Side-chain replacements in a minibinder against a putative pre-16S rRNA nuclease

The target was a putative pre-16S rRNA nuclease from the Bacteroidota/Chlorobiota group.

Target sequence: MEEKRVLGIDFGTRRIGLALSDPLRILATAHSILENNADMWQKLVGIIRRENVDLAVVGMPLTLKGERGSKAEEVQRFVEVLKQRVSIEVVYWDERFTTMIAERYRLASGIGRKARRTSKHELDAVAAAILLQGFLDRTKNSLSC

Starting binder sequence: LRALLRHLRRLMELARRGAEHIRNMLMRMNGGRLYPAPGAHDGEDDEDDADDNRIDRMVIMWYIRQYNRLRRDYRRAAYLAAQ

This is the structural model for those sequences.
Amino acid sequence: MEEKRVLGIDFGTRRIGLALSDPLRILATAHSILENNADMWQKLVGIIRRENVDLAVVGMPLTLKGERGSKAEEVQRFVEVLKQRVSIEVVYWDERFTTMIAERYRLASGIGRKARRTSKHELDAVAAAILLQGFLDRTKNSLSC
Amino acid sequence: LRALLRHLRRLMELARRGAEHIRNMLMRMNGGRLYPAPGAHDGEDDEDDADDNRIDRMVIMWYIRQYNRLRRDYRRAAYLAAQ
């Protein structure tokens, strides 16, 4: 029986943050950032196949009060296309914490604009890791495999 | 059980390196400080600085939490292996 990994996806209109679990689904690690352009699907499908992913956890943009955010329809459309391109299970997951992280580093641009442009991209993958880890922790005891 | 211990040890190292990377990145974003500098006063934006410090702290604490969780998992697995 092969152990399959879980992919965490923090979808954005310009960039997509990716995180990947270990084969035992214990730790989520920031993986990469994809530009949301024409090449994105080829790269994403390649990662899913290369890394033996059978489940994607996609962040649902919620407000701080738990309501769906304004980009929820874009995320749903992204997931519809994803399911057409690969045969994997997809689960939505609460991204209120990751939304707070993204807002934090957007606002920091008012103080250190250079830092925002460079470092915000790296934090998109961290947001995906935090999202994915929340899913792993809620669905699994660390010692019960 | 030994394979699990080796795997957990590997994961702990990944979490430690990740925590160090994020800490260093946040320091670079904040001019060499772990939190944003308090001297960036511009009236209507000062409220955002307090929220920025809280969010930076939450990210750092999240990484510490992951490392501590993995350390607890490792200790439990090691205890079971010694039985």

Every structure and every effect on binding described here was computed, and none was measured.

1. Arginine in place of Leu11, asparagine in place of Arg69 and phenylalanine in place of Leu70 together scored far below the starting design. Leu11, on the binder's first helix, had rested against the target's Asp22, Ile26 and Leu27. From the second helix, Leu70 had also met Leu27, while Arg69 had hydrogen-bonded to the Ile26 backbone and paired with target Asp137. The variant could not be placed reliably, so no single replacement could be blamed.

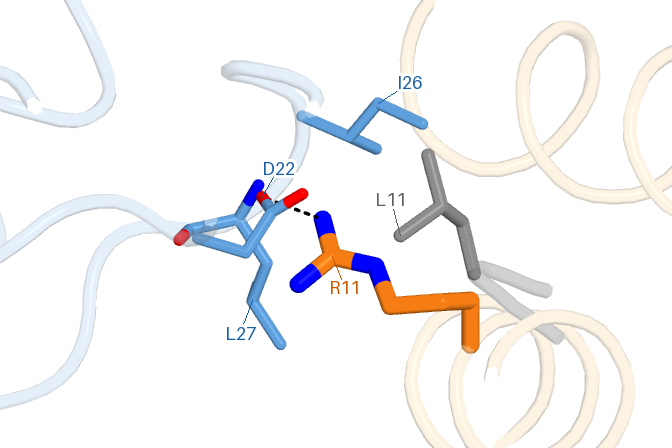
Arginine in place of Leu11 near target Asp22, Ile26 and Leu27, with the old side chain gray, the new one orange and target residues blue. Only one of the repeated predictions is pictured each time, with dashes for its possible hydrogen bonds; the text follows the consensus of the predictions, so the two can differ.

2. Phenylalanine in place of Leu11, on its own, caused a large predicted loss. No trustworthy pose emerged, but the target loop carrying Asp22, Ile26 and Leu27 may have had room for leucine and not for a rigid ring.

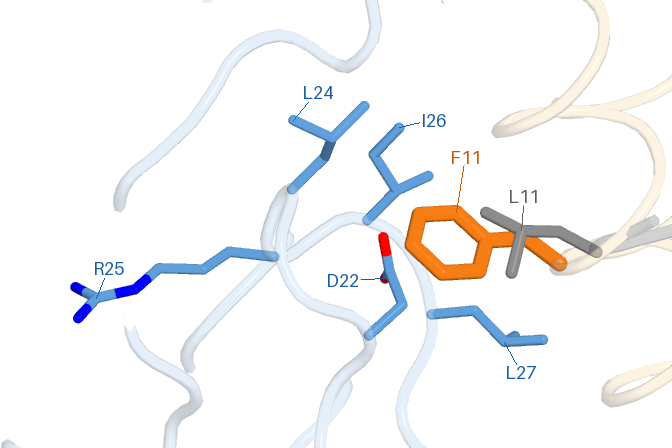
Phenylalanine in place of Leu11, laid onto the earlier pose beside target Asp22, Leu24, Ile26 and Leu27.

3. Leucine in place of Asp52, isoleucine in place of Trp62 and methionine in place of Asp73, all on the second helix, left predicted binding about the same. Position 52 gave up its salt bridge and hydrogen bond to target Arg104, lying against that residue and Leu107. Position 62 went from the target's Ala129, Ile130 and Gln133 to Phe97 and Ile130, and position 73 from target Leu143 to Ile26. Gains and losses may have cancelled, and the starting design remained the current lead.

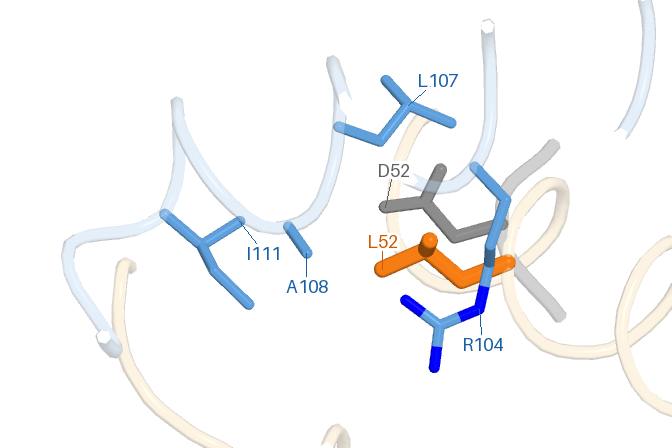
Leucine in place of Asp52, with target Arg104, Leu107, Ala108 and Ile111.

4. Isoleucine in place of Leu14 came out ahead in the prediction. The leucine, on the first helix, had only grazed target Leu27, whereas isoleucine settled against it. Branching closer to the backbone probably put nonpolar surface where this loop residue could reach it. This variant became the current lead.

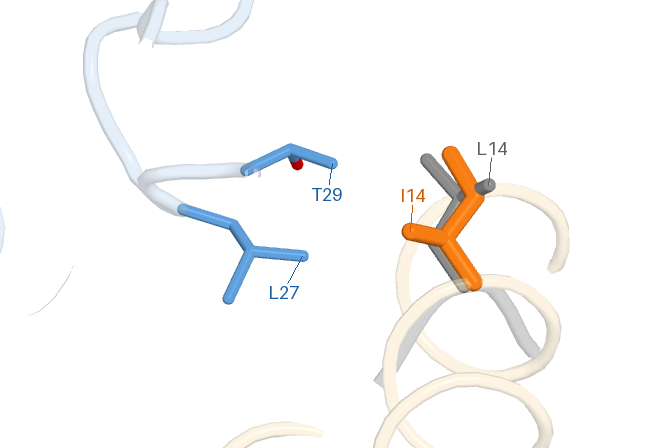
Isoleucine in place of Leu14, with target Leu27 and Thr29.

5. With tyrosine in place of His21, predicted binding was weaker. This first-helix histidine had hydrogen-bonded to target Glu122, which the tyrosine hardly reached, and binder contacts with target Ser119, Leu123 and Val126 also lapsed. In this pose, the longer side chain apparently could not keep the bond.

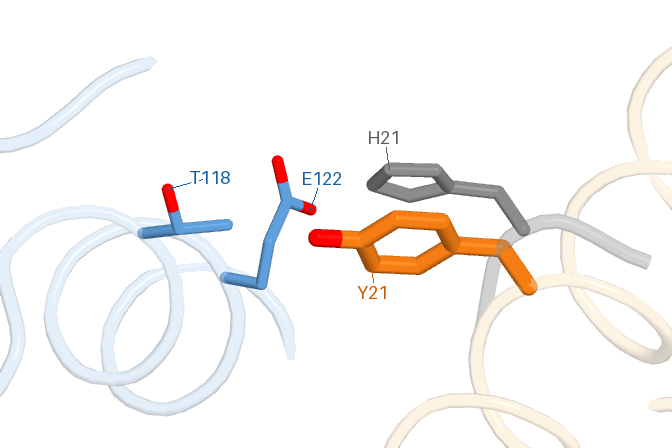
Tyrosine in place of His21, with target Thr118 and Glu122.

6. Histidine in place of Ile14 was predicted to be harmful. The close contact with target Leu27 dwindled to a glancing one, and a new contact between binder Val59 and target Tyr105 did not make up for it. A polar ring was probably a poorer partner for leucine than a branched hydrocarbon.

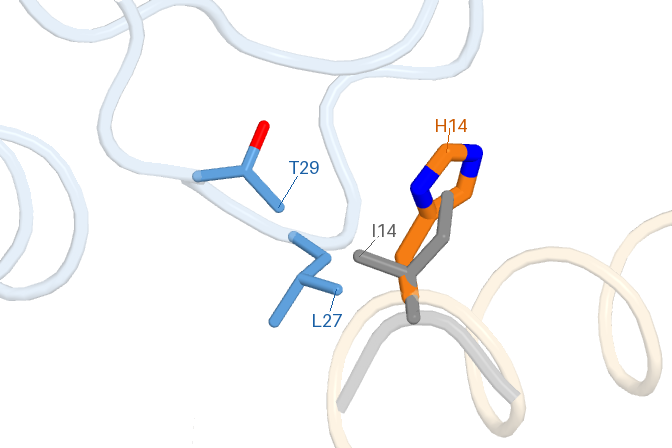
Histidine in place of Ile14, with target Leu27 and Thr29.

7. Phenylalanine in place of Ile22 brought a large predicted gain. From the first helix, isoleucine had reached target Val126, while the ring covered both Leu123 and Val126. The binder shifted, bringing its Ile55 onto target Leu123, its Val59 onto Val126 and its Gln66 onto Leu27, although its Met25 and Met29 lost contacts. Fuller coverage of this hydrophobic helix face was the likely benefit, and the variant, still carrying Ile14, became the current lead.

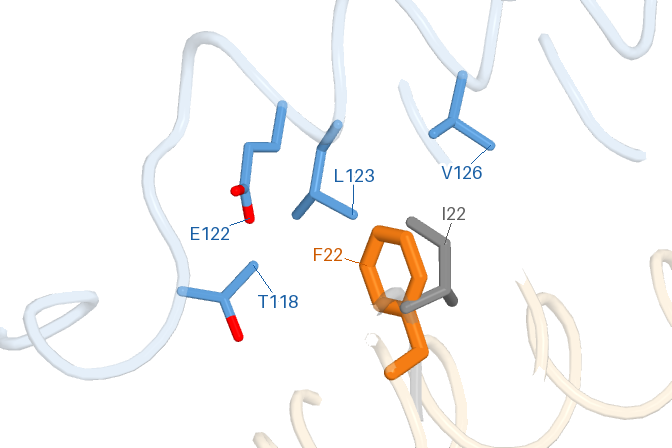
Phenylalanine in place of Ile22, with target Thr118, Glu122, Leu123 and Val126.

8. Valine in place of Leu11 scored far below the current lead. Where leucine had spanned the target's Asp22, Ile26 and Leu27, the shorter valine held only Leu27, and the binder moved. Taken with the phenylalanine result at position 11, this suggested a site that needed leucine's particular length and shape as well as its hydrophobicity.

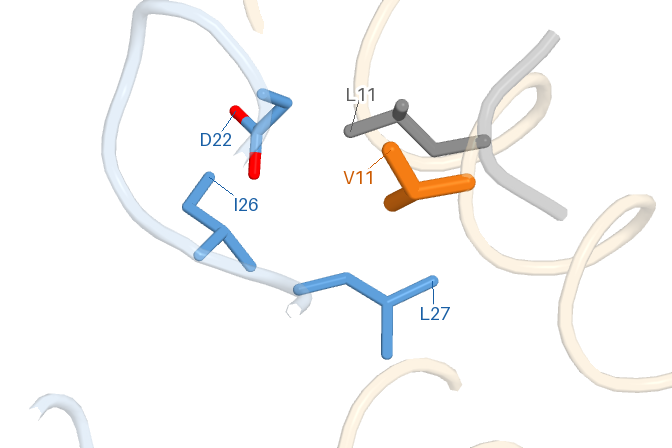
Valine in place of Leu11, with target Asp22, Ile26 and Leu27.

9. Isoleucine in place of Leu4 was predicted to be harmless, though it offered no advantage and was not kept. Near the start of the first helix, leucine had merely brushed target Leu24, and isoleucine made no lasting contact. Some packing changed elsewhere, but the position itself seemed peripheral.

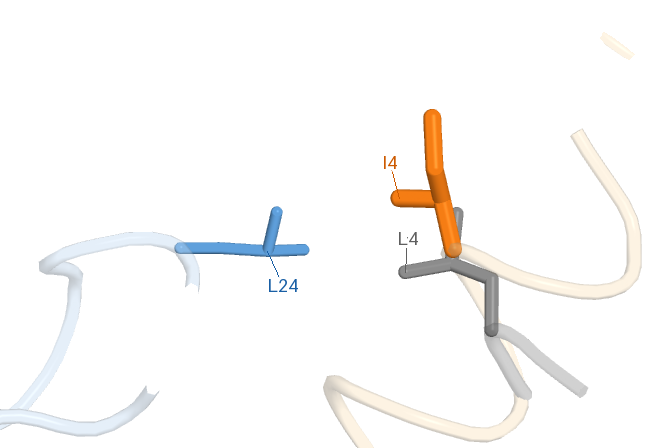
Isoleucine in place of Leu4, with target Leu24.

10. Proline in place of Val59 made predicted binding far weaker. Valine had sat against target Phe97 and Val126, and the variant had no dependable pose. Proline lacks the amide hydrogen that a helix needs, so it probably distorted the second helix where it crossed the target.

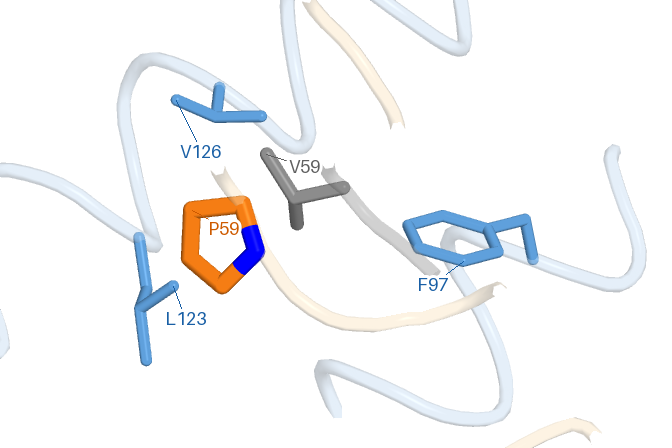
Proline in place of Val59, laid onto the earlier pose beside target Phe97, Leu123 and Val126.

11. Methionine in place of Phe22 came out behind in the prediction. It kept target Leu123 but let go of Val126, and the pose changed. Like the original isoleucine, it engaged only part of the patch, suggesting that the breadth of the ring mattered.

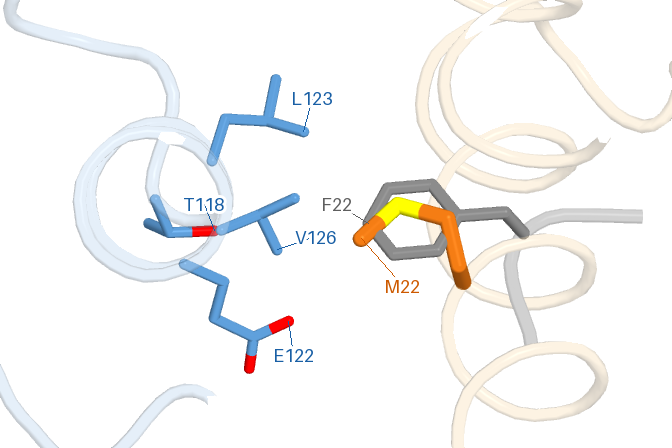
Methionine in place of Phe22, with target Thr118, Glu122, Leu123 and Val126.

12. Serine in place of Asp48 scored level with the current lead and was not carried forward. The aspartate, on the second helix, had only skimmed the target's Arg104, Arg113 and Lys114, and serine found no steady partner. So loose an approach to those basic residues had presumably contributed little.

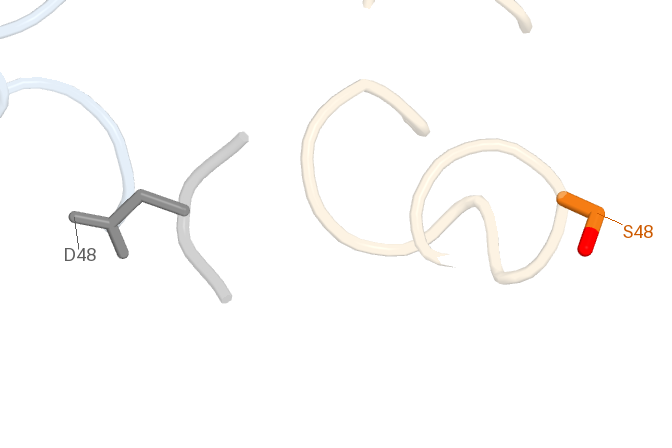
Serine in place of Asp48, with the old binder laid onto the new pose and no target residue close enough to draw.

13. Methionine in place of Val59 produced a large predicted loss. The longer chain kept target Val126 but traded Phe97 for Ile130. The binder shifted, its Arg69 lost the hydrogen bond to the target's Ile26 backbone, and its Arg54 approached the like-charged target Arg104. The extra length may have pushed the helix out of its seat.

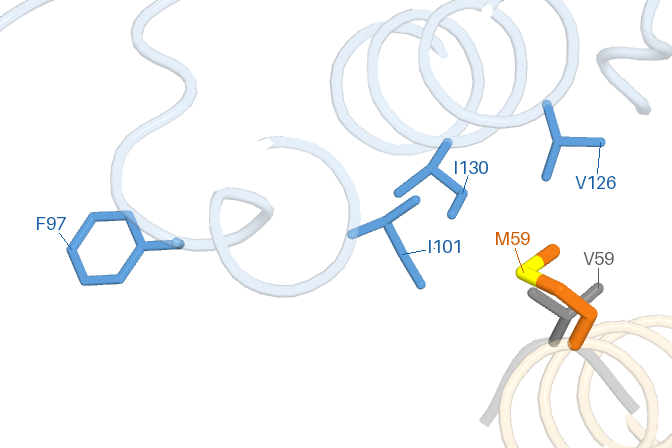
Methionine in place of Val59, with target Phe97, Ile101, Val126 and Ile130.

14. Arginine in place of Gln66 scored below the current lead. Both side chains lay against target Leu27 and Gln133, so the local contacts did not explain the difference. However, binder Arg69, a turn along the second helix, lost its bond to the target's Ile26 backbone, perhaps disturbed by a bulky positive neighbour.

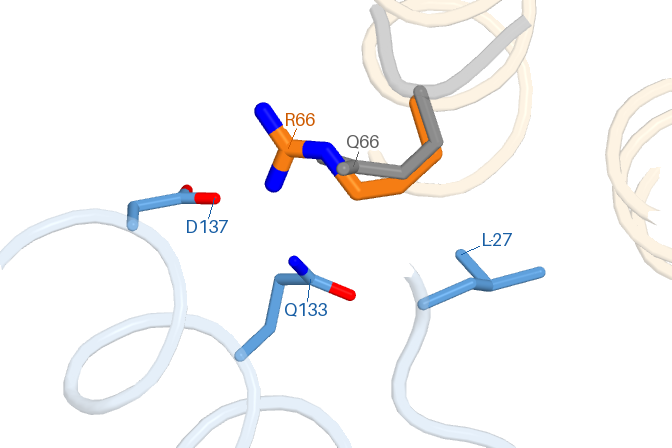
Arginine in place of Gln66, with target Leu27, Gln133 and Asp137.

15. Tyrosine in place of His21, now beside Phe22, left predicted binding essentially unchanged. This time tyrosine preserved both the hydrogen bond and the packing with target Glu122. The contrast with variant 5 suggested that keeping this interaction mattered more than which ring supplied it. The current lead retained histidine.

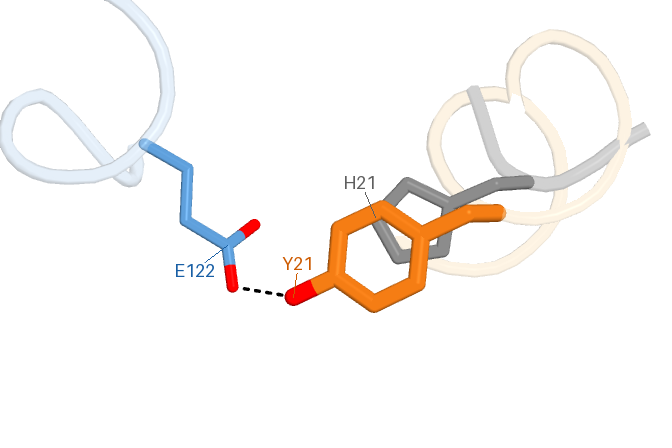
Tyrosine in place of His21, with target Glu122.

16. Tryptophan in place of Asp51, leucine in place of Val59 and valine in place of Tyr63 came out far behind in the prediction. On the second helix, position 51 swapped a faint contact with target Arg104 for equally faint ones with Glu103 and Leu107, and position 63 lost its light touch on target Val126. Leu59 kept target Phe97 but met Ile101 instead of Val126, and the pose moved. Excess bulk at position 59 would fit variant 13, although that cause was not isolated here.

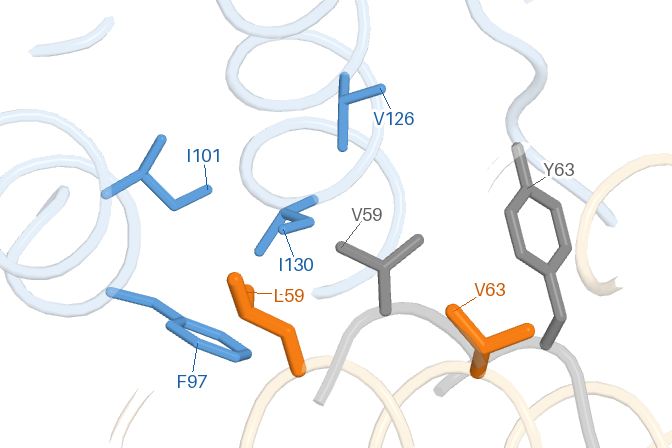
Leucine in place of Val59 and valine in place of Tyr63, with target Phe97, Ile101, Val126 and Ile130.

17. Valine in place of Arg69 gave a predicted loss. Arginine had hydrogen-bonded to the target's Ile26 backbone, whereas valine, short and nonpolar, made no stable contact. The bond was apparently worth more than any relief from removing a positive charge near target Lys140.

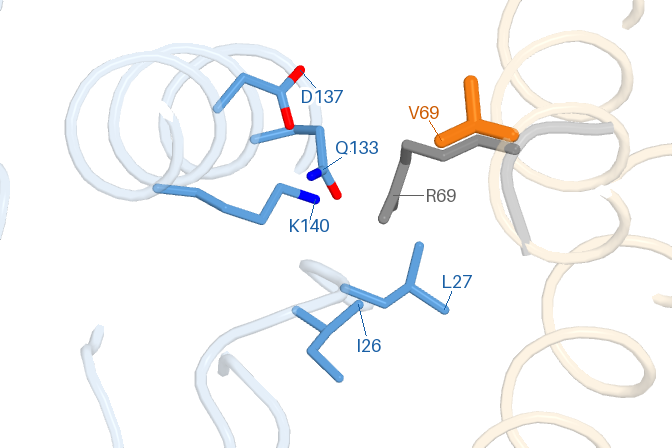
Valine in place of Arg69, with target Ile26, Leu27, Gln133, Asp137 and Lys140.

18. With alanine in place of Asp51, isoleucine in place of Asp56 and methionine in place of Asp73, predicted binding was stronger. Along the second helix, Ala51 settled against target Arg104, which the aspartate had scarcely met. Position 56 exchanged a salt bridge with target Arg117 for packing against Leu123, and position 73 exchanged one with target Lys140 for packing against Ile26. Binder Asp48 also gained a backbone hydrogen bond to Arg104. Burying nonpolar surface may have outweighed the lost ion pairs, but the credit belonged to the set, and all three replacements were kept.

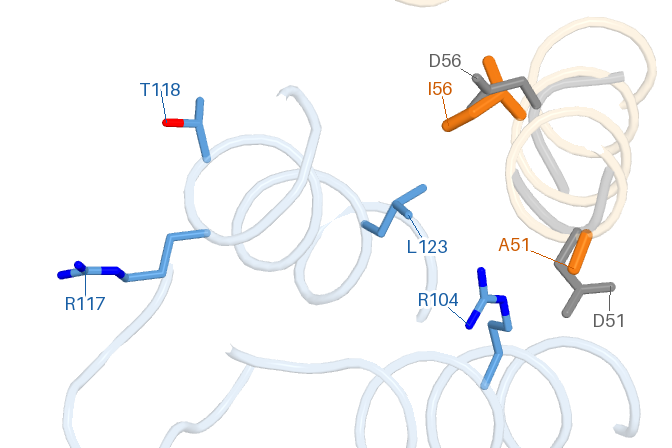
Isoleucine in place of Asp56 and alanine in place of Asp51, with target Arg104, Arg117, Thr118 and Leu123.

Variant 18 was the best design overall and scored far above the start in the prediction. It carried the replacements Ile14, Phe22, Ala51, Ile56 and Met73.

Final binder sequence: LRALLRHLRRLMEIARRGAEHFRNMLMRMNGGRLYPAPGAHDGEDDEDDAADNRIIRMVIMWYIRQYNRLRRMYRRAAYLAAQ

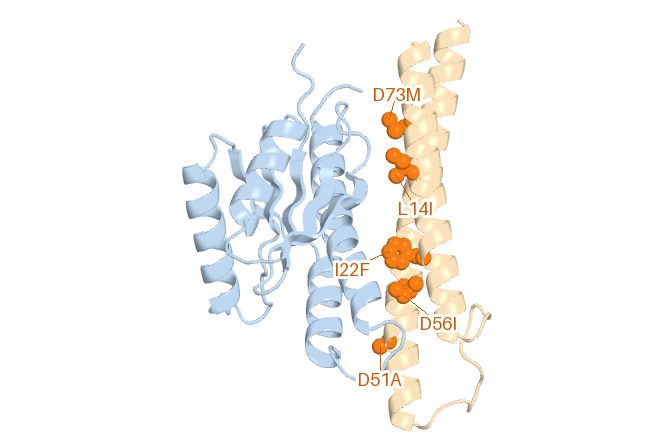
The whole final complex, with the target pale blue, the binder pale orange and the side chains that differ from the start as orange spheres.

The predictions favored a binder that fitted closely against both the target's Asp22 to Leu27 loop and its hydrophobic helical surface. At the loop, they preferred leucine at binder position 11, isoleucine at 14 and glutamine over arginine at 66, with arginine at 69 to reach the target backbone. On the helices, they preferred a broad aromatic ring at binder position 22, by target Leu123 and Val126, and a compact valine at 59, against target Phe97 and Val126. Position 21 did best when it hydrogen-bonded to target Glu122, and nonpolar side chains at binder positions 51, 56 and 73 were favored as a group.

The clearest things to avoid, by these predictions, were a larger or smaller side chain at position 11 and proline or a longer side chain at 59. A polar ring at 14 and the loss of the hydrogen-bond donor at 69 also carried a predicted cost, whereas positions 4 and 48 tolerated the replacements tried.